# Mutational analysis of a minibinder against flavin-dependent thymidylate synthase

The target was a bacterial flavin-dependent thymidylate synthase: MRVTLITHTPEPEKVIAFAARRCYSALPNDELWEKVKAADYRDFLRKLIKRGHLTPVEHASFTFAVEGVSRACLAQITRHRIASFSVQSQRYVKGFSFVVPPKAVEQGKEKEFIAAMEECRRFYERLLEFLPAEDARFVLPQAAETKFVVTMNARELLHFFSLRLCLRAQWEIRRVAEKMLELVKPLAPTVFEQAGPPCLRGPCPEGEEGCGKIEEVRSKYLG

The starting minibinder was: DDGYTMYSFYADDADGNIARWVVFRQGDTLSGYKVDYDEEDNSYVYYPIPFTTTDVEEAIRLAVQ

Co-folded model of the target and the binder:
């Protein structure tokens, strides 16, 4: 899979700090901006985030191009409704690209998985003799590869990371989330320094049904 | 016997990077894929190669062009 950061809000933590201080200042915008630029805003941002004052982080946005992921992954990520998406259409003229689950390869079942993909392709091509591509695509598998562009603000990214970096999350969307965090953390290190599953900030919300690996997860994200 | 035969090999792609390739046979039908394995992601994506041959050796040559 490939996740690329296309663009982001310039100086995202300064913009967030400016937005957060706007509510409590009588200064004109130019003067407030100069004051924010001259200050060390990191401790201020840490306090805001720890207190759950996340509205200001919405002022920073990040745009990603994602490819080499399944339609199943796309179906999960598009549940994040505060995000904006542009998605590749399923209009194949020849065969389709597909994702093979790592467990299928590790269990020596790659040949069987490809055979299933070949059956889906034959059904699709046969239906194209009678149906337009928009209907024939109904027999295409969830493993079909897709490409999309997604934009999320930093508040939505924090929420996305809290849900999808958990070890109970499906491996594919978890890996997408991991790559997104790697891309944004250098750009907004204060905002994202504690990004990750809820177990970074308290006991596992799943209780006895949790992954049982809370110390491993905390070591990975908190360091 | 499921009637499927899979041939897998490593060869350089057009950019000179080593890649894995799969040729998949069912009877006289051949399909080819370039396998994009990302070790960091443990991610396997199969991209179809456009060819129309029924000869396995020709399919292998065409796959790595």
């Amino acid at each position: 899979m490939r996740v690329t950061l296309i663009t982001h809000t310039p100086e995202p933590e300064k913009v967030i700090a400016f937005a957060a201080r706007r509510c409590y200042s009588a200064l004109p915008n130019d003067e407030l901006w100069e004051k924010v630029k001259a200050a060390d805003y990191r401790d201020f941002l840490r306090k805001l985030i720890k207190r759950g004052h996340l509205t200001p982080v919405e002022h920073a946005s990040f745009t990603f191009a994602v490819e080499g992921v399944s339609r199943a992954c796309l179906a999960q990520i598009t549940r994040h409704r505060i995000a904006s998406f542009s998605v590749q259409s399923q209009r194949y003229v020849k065969g389709f690209s597909f994702v093979v689950p790592p467990k299928a390869v590790e269990q020596g079942k790659e040949k069987e998985f490809i055979a299933a993909m070949e059956e889906c392709r034959r059904f699709y091509e046969r239906l194209l003799e009678f149906l337009p591509a928009e209907d024939a695509r109904f027999v295409l598998p969830q493993a079909a590869e897709t490409k999309f562009v997604v934009t999320m603000n930093a508040r939505e990214l924090l929420h996305f990371f809290s849900l999808r970096l958990c070890l109970r999350a499906q491996w594919e969307i978890r890996r997408v989330a991991e790559k997104m965090l790697e891309l944004v953390k250098p750009l907004a290190p204060t905002v994202f320094e504690q990004a990750g599953p809820p177990c970074l900030r308290g006991p596992c919300p799943e209780g006895e049904e949790g992954c049982g690996k809370i110390e491993e997860v905390r070591s990975k994200y908190l360091g | 016997d499921d009637g499927y035969t899979m041939y897998s090999f490593y060869a350089d792609d057009a950019d000179g990077n080593i890649a894995r390739w799969v040729v998949f046979r069912q009877g006289d039908t051949l399909s080819g894929y370039k396998v994009d394995y990302d070790e960091e992601d443990n991610s396997y994506v199969y991209y179809p190669i456009p060819f129309t041959t029924t000869d396995v050796e020709e399919a292998i040559r065409l796959a790595v062009q």

All structures were computed, and every binding outcome was predicted from them rather than measured.

## Binder strand 4 and its surroundings

For the binder mutations R20->Q, Y46->F and P50->E, predicted binding was much weaker than in the baseline, the best design so far and here the starting sequence. R20 on strand 2 had formed a salt bridge with target E110, and Y46 on strand 4 had hydrogen-bonded to it, while loop residue P50 had no steady partner. The mutant could not be placed reliably, but removing both polar links to E110 was a plausible cause.

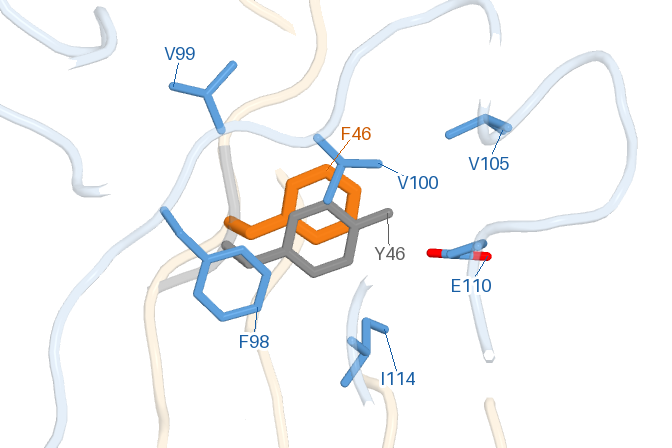
Y46->F overlaid on the baseline pose, with the old side chain gray, the new one orange, and target residues including F98, V100 and E110 blue. Dashes in these pictures mark polar contacts in a single prediction; some don't hold up in repeat predictions, and the text doesn't count them.

Owing to F24->M, Y46->F and P48->R, the modeled interaction was reinforced, and this mutant became the baseline. M24 on strand 2 still lay against target I114, A115 and E118. F46 lost the hydrogen bond to target E110 but kept its packing and its backbone pairing with F98, so the hydroxyl appeared dispensable. R48 on strand 4 reached along target K94, G95 and F96 and made a backbone hydrogen bond to S97, possibly supplying the gain, although no mutation was tested alone.

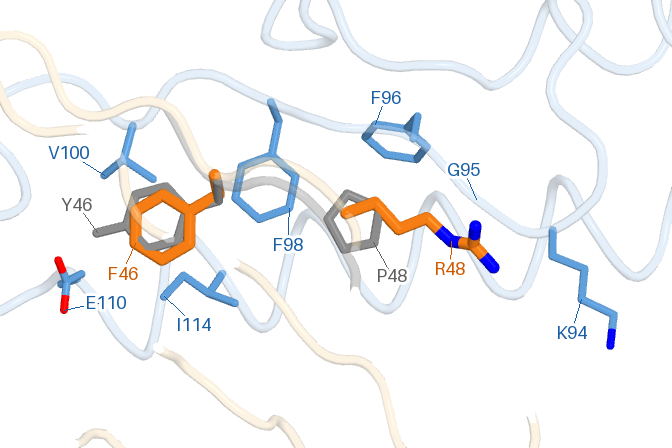
Y46->F and P48->R beside target K94, G95, F96, F98 and E110.

Modeling suggested that D2->Y, Q26->K and Y33->R greatly loosened binding versus the baseline. Loop residue D2 had paired with target K111, Q26 on strand 2 had grazed E119 and R122, and Y33 on strand 3 had packed against F98 and hydrogen-bonded to E118. No dependable complex emerged, so blaming the lost salt bridge or aromatic ring remained conjecture.

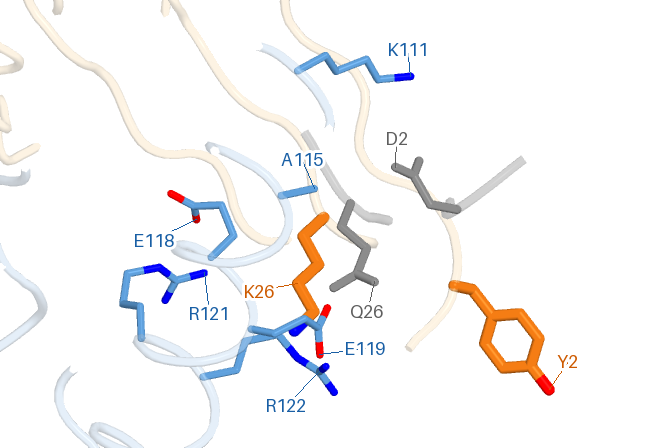
D2->Y and Q26->K overlaid on the baseline pose near target K111, E119 and R122.

With A11->V, N42->D and S43->D, recognition of the target was predicted to deteriorate sharply. A11 on strand 1 had no steady contact, whereas loop residues N42 and S43 had rested on target P102 and W171. The mutant's placement was uncertain, but two carboxylates may have been costly to desolvate against these nonpolar rings.

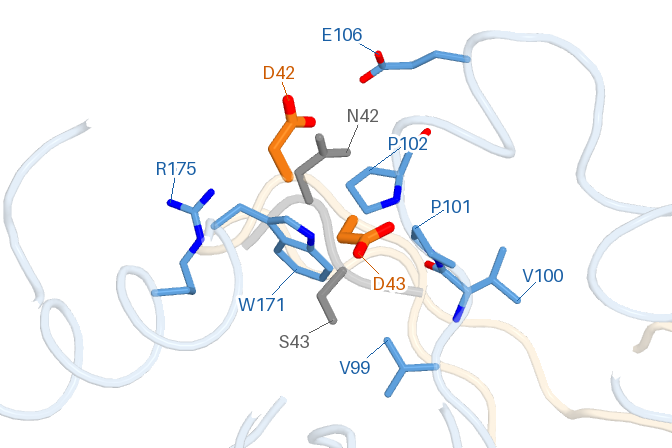
N42->D and S43->D overlaid on the baseline pose near target P102 and W171.

Upon D36->R and F46->W, the binder lost much of its predicted affinity. D36 on strand 3 had lain outside the interface, while F46 had fitted among target F98, V100, E110 and I114. Tryptophan may have been too large for this site, though no trustworthy structure showed it.

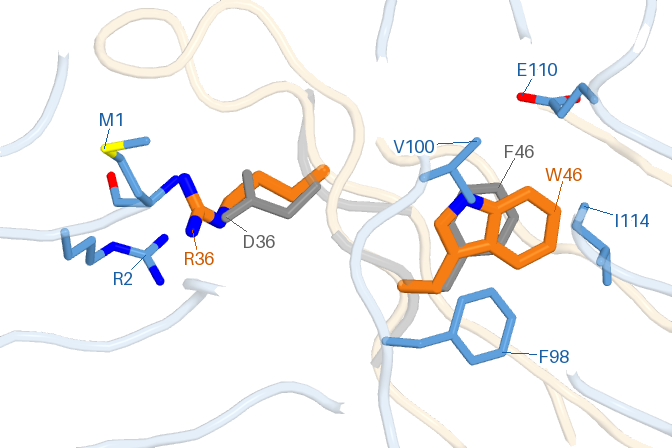
F46->W and D36->R overlaid on the baseline pose, with target M1, R2, F98 and I114.

## The target's charged helix and the strand 4 flanks

Bearing T5->E, Q26->T and T29->E, the binder was predicted to bind more strongly, and all three were carried forward. E5 on strand 1 stayed clear of the target. T26 hydrogen-bonded to target E118 and packed against E118 and R122, and E29 on strand 3 turned a glancing contact with target R121 into a salt bridge, despite the nearby target E125. A better polar match to this helix probably helped.

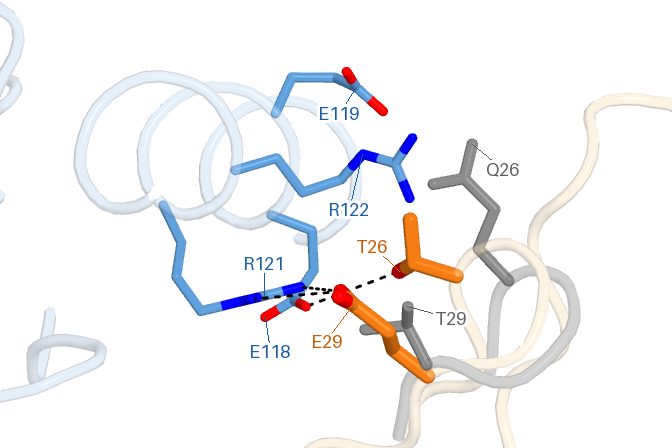
Q26->T and T29->E facing target E118, R121 and R122.

For V45->N and R48->K, both on strand 4, the prediction was greatly weakened binding. N45 kept valine's contact with target G68 and added a hydrogen bond to its backbone. K48 retained the bond to target S97 but no longer lay against G95 and F96, hinting that positive charge alone could not replace arginine.

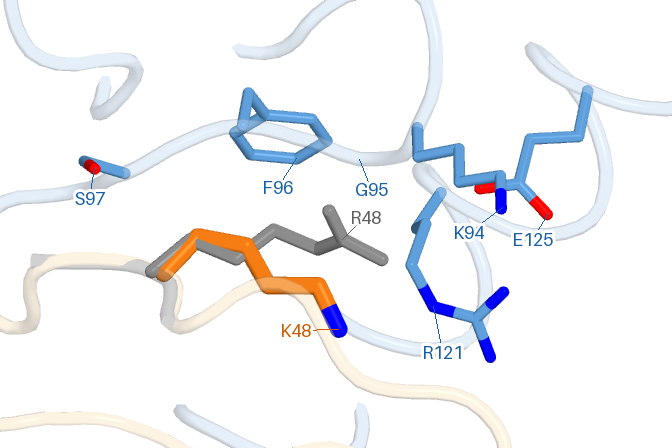
R48->K beside target K94, G95, F96 and S97.

As a result of M6->V, E40->K and R48->H, the computed interaction was severely undermined. V6 on strand 1 and H48 preserved the earlier contacts, although binder T26 lost its packing against target E118. In the loop, K40 replaced a salt bridge to target R175 with a meeting of like charges, the likeliest liability.

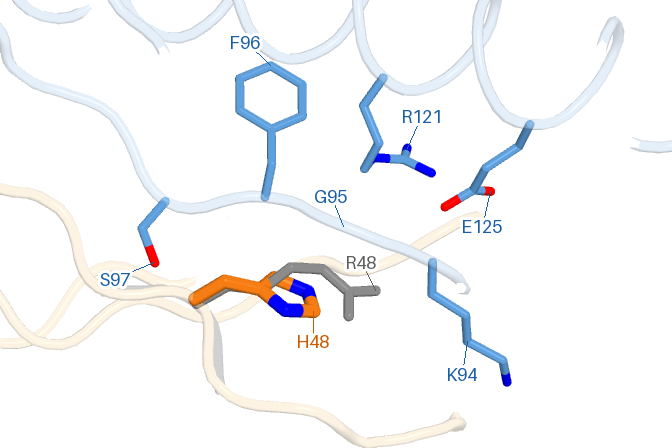
R48->H alongside target G95, F96 and S97.

The modeling indicated that R20->K, T26->E and E40->W loosened binding considerably. In the baseline, these positions had engaged target E110, E118 and R175, respectively. The mutant had no reliable binding geometry, but E26 could have repelled target E118, and W40 could not have kept a salt bridge.

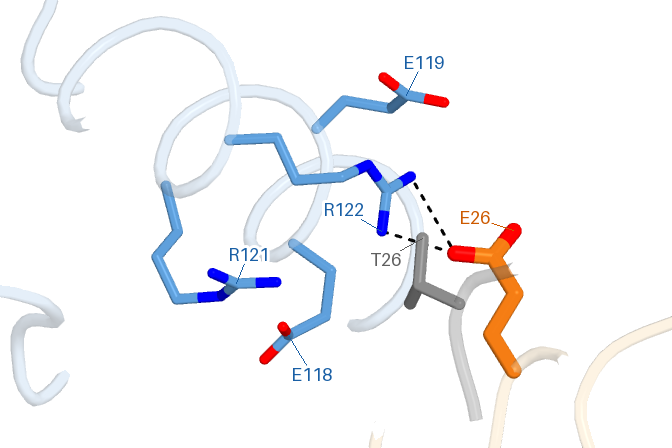
T26->E near target E118, E119 and R122.

Once Y4->Q and V45->H were made, recognition was expected to deteriorate markedly. Y4 on strand 1 had packed against target A115 and E119 and hydrogen-bonded to K111 and E119, while V45 had sat against target G68. Losing the tyrosine ring or crowding the glycine may have mattered, but the complex was too uncertain to tell.

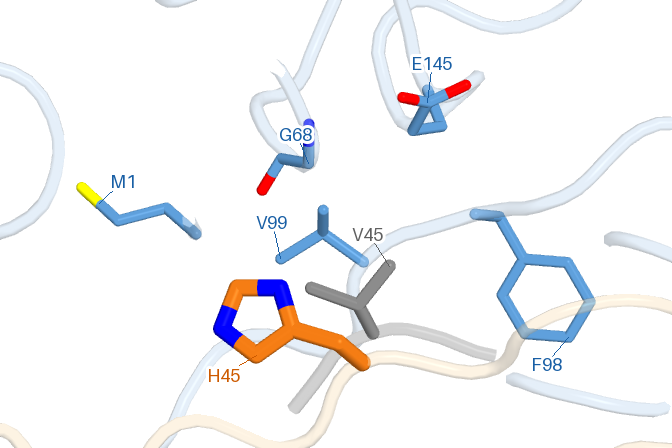
V45->H near target G68, V99 and E145.

Modeling suggested that, upon S31->G, S43->Q and R48->M, the binder lost substantial affinity. M48 maintained arginine's contacts, and Q43 added hydrogen bonds to the target backbone at M1 and G68. G31 on strand 3, however, gave up serine's hydrogen bond to target E118, and glycine's flexibility may also have destabilized the sheet.

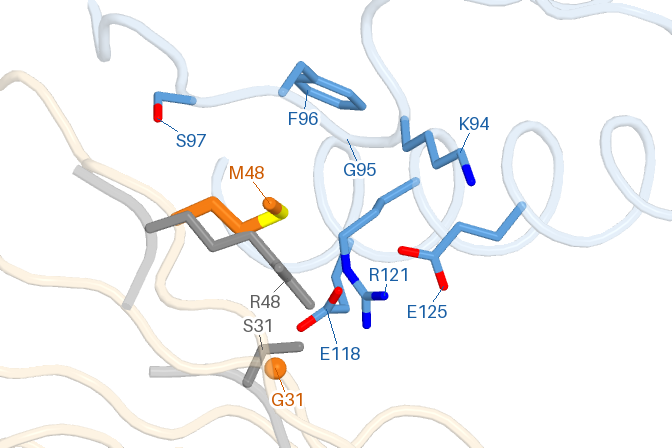
R48->M and S31->G with target F96, S97, E118 and R121.

Carrying Y4->L and N42->W, the binder was predicted to bind far less strongly. L4 still contacted target K111 and A115 but lost both packing and hydrogen bonding at E119. W42 only brushed target P102, against which asparagine had packed, and W171. Either loss could have contributed.

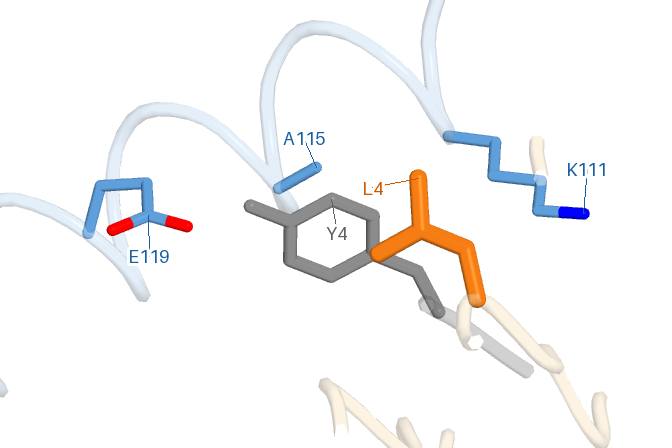
Y4->L beside target K111, A115 and E119.

## The binder's acidic loop and helix-facing sheet

For D2->W, M6->Q and E40->D, computed binding was much weakened relative to the baseline. W2 traded the salt bridge with target K111 for packing against R122, and binder Y4 lost its backbone bond to K111, although Q6 still touched that lysine. D40 made a backbone hydrogen bond to target R175 but no salt bridge, suggesting that aspartate was too short.

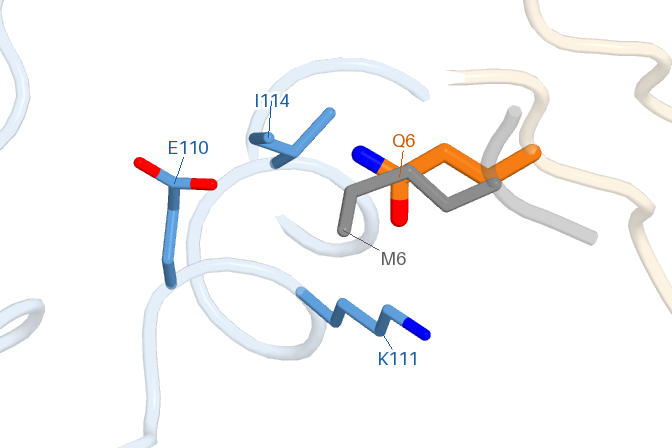
M6->Q near target E110, K111 and I114.

Due to M24->F and A63->V, the predicted interaction was reinforced, giving a new baseline. Methionine had by then touched only target I114 and A115, whereas the restored phenylalanine also covered K111 and E118, and binder R48 regained contact with target K94. V63, in the binder's helix, made no steady target contact, so the broader ring seemed the likelier cause, though an effect on the fold was not excluded.

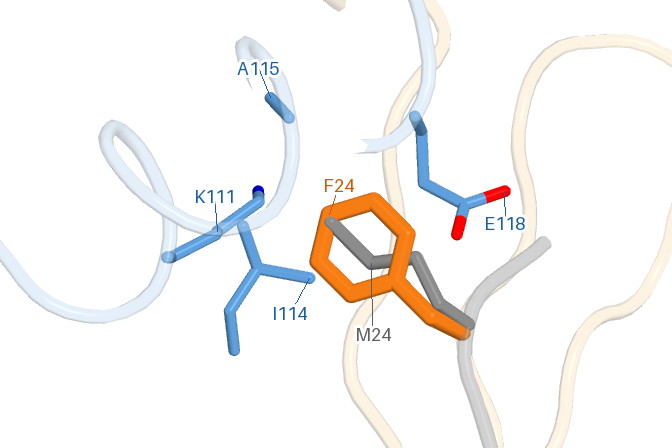
M24->F against target K111, I114, A115 and E118.

The modeled complex suggested that F24->H, E40->Y and D41->E greatly loosened binding. The smaller, more polar H24 lost contact with target K111 and A115. Loop positions 40 and 41 surrendered their salt bridges to target R175 and K179, and E41 approached the like-charged target E178. A new bridge from binder D38 to R175 apparently did not compensate.

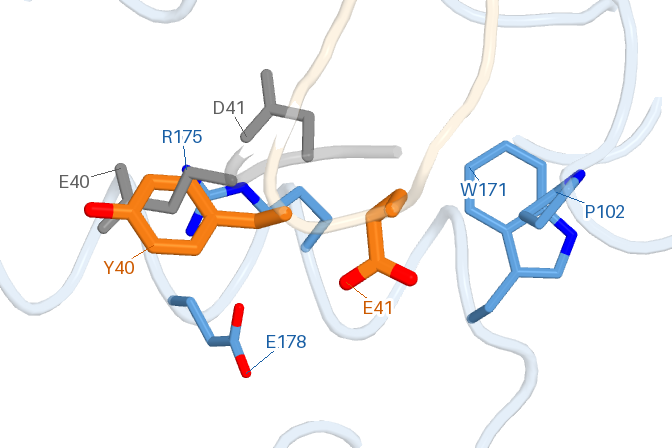
D41->E and E40->Y near target R175 and E178, with the baseline binder overlaid on the mutant pose.

With E40->A, D41->L and F46->V, recognition was predicted to deteriorate steeply. The salt bridges at positions 40 and 41 again disappeared, although L41 packed against target W171 and R175, and binder D38 paired with R175. V46 stayed paired with target F98 but no longer reached V100, E110 or I114, probably leaving the site underfilled.

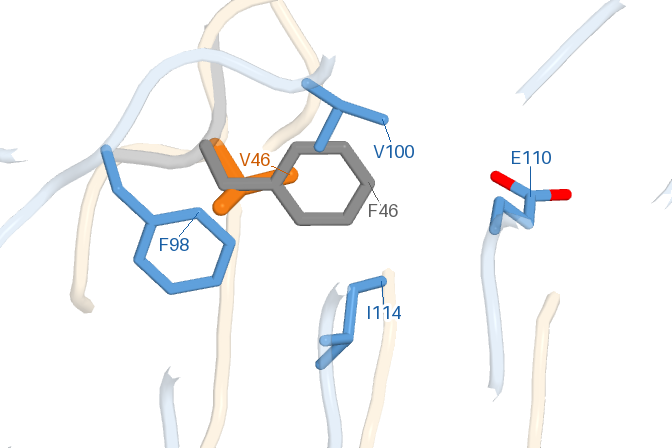
F46->V among target F98, V100, E110 and I114.

Upon E29->R, E40->D and S43->Q, the binder lost considerable modeled affinity. R29 found a salt bridge with target E125 but faced the like-charged R121, and binder Y4 and T26 lost packing along that helix. D40 again failed to form a salt bridge with target R175. New hydrogen bonds from Q43 to target M1, G68 and E172 did not rescue the mutant.

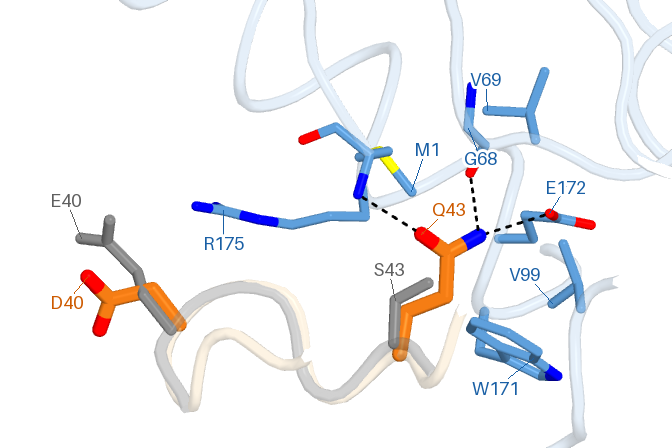
S43->Q and E40->D with target M1, G68, E172 and R175.

Bearing M6->Q, T26->M and D41->E, the binder was expected to bind less strongly, though the decline was milder than the earlier ones. Q6 exchanged packing against target K111 for a hydrogen bond to E110, and M26 reached target E119 as binder Y4 lost its packing there. E41 again forfeited the bridges to target R175 and K179 and neared E178, suggesting that the longer side chain misplaced the charge.

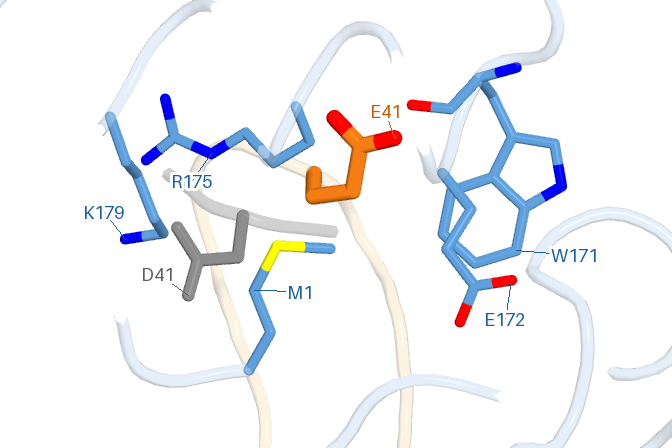
D41->E near target W171, R175 and K179.

## The interface as a whole

The best design carried T5->E, Q26->T, T29->E, Y46->F, P48->R and A63->V. It had a confidently modeled interface and was predicted to bind far better than the starting design.

Its sequence was: DDGYEMYSFYADDADGNIARWVVFRTGDELSGYKVDYDEEDNSYVFYRIPFTTTDVEEAIRLVVQ

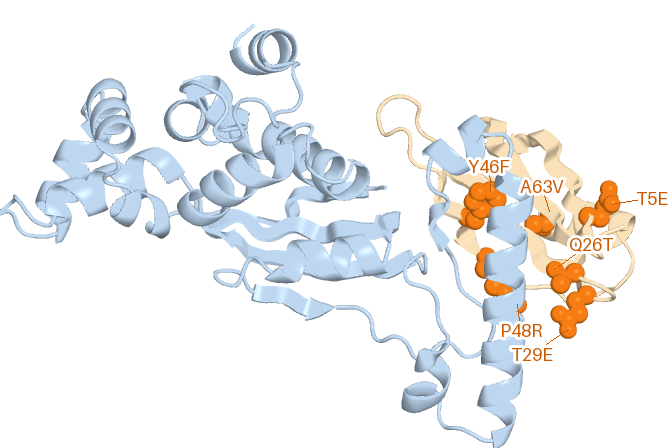
The final complex, with the target pale blue, the binder pale orange, and side chains that differ from the start as orange spheres.

The predictions favored a binder strand whose Y44 and F46 paired with the target backbone at V100 and F98, with valine at 45 and arginine at 48. Against the target helix spanning E110 to R122, they favored aromatics at binder positions 4, 24 and 33, small hydroxyl-bearing residues at 26 and 31, and complementary charges at D2, R20 and E29. Near target R175 and K179, both charge and length appeared to matter, with glutamate preferred at binder position 40 and aspartate at 41.

Because mutations were always combined, these preferences remained inferences. The predictions argued against tryptophan or valine at binder position 46, acidic or larger residues at 42 and 43, and any shortening, lengthening or replacement of the acids at 40 and 41, even where new contacts appeared in exchange.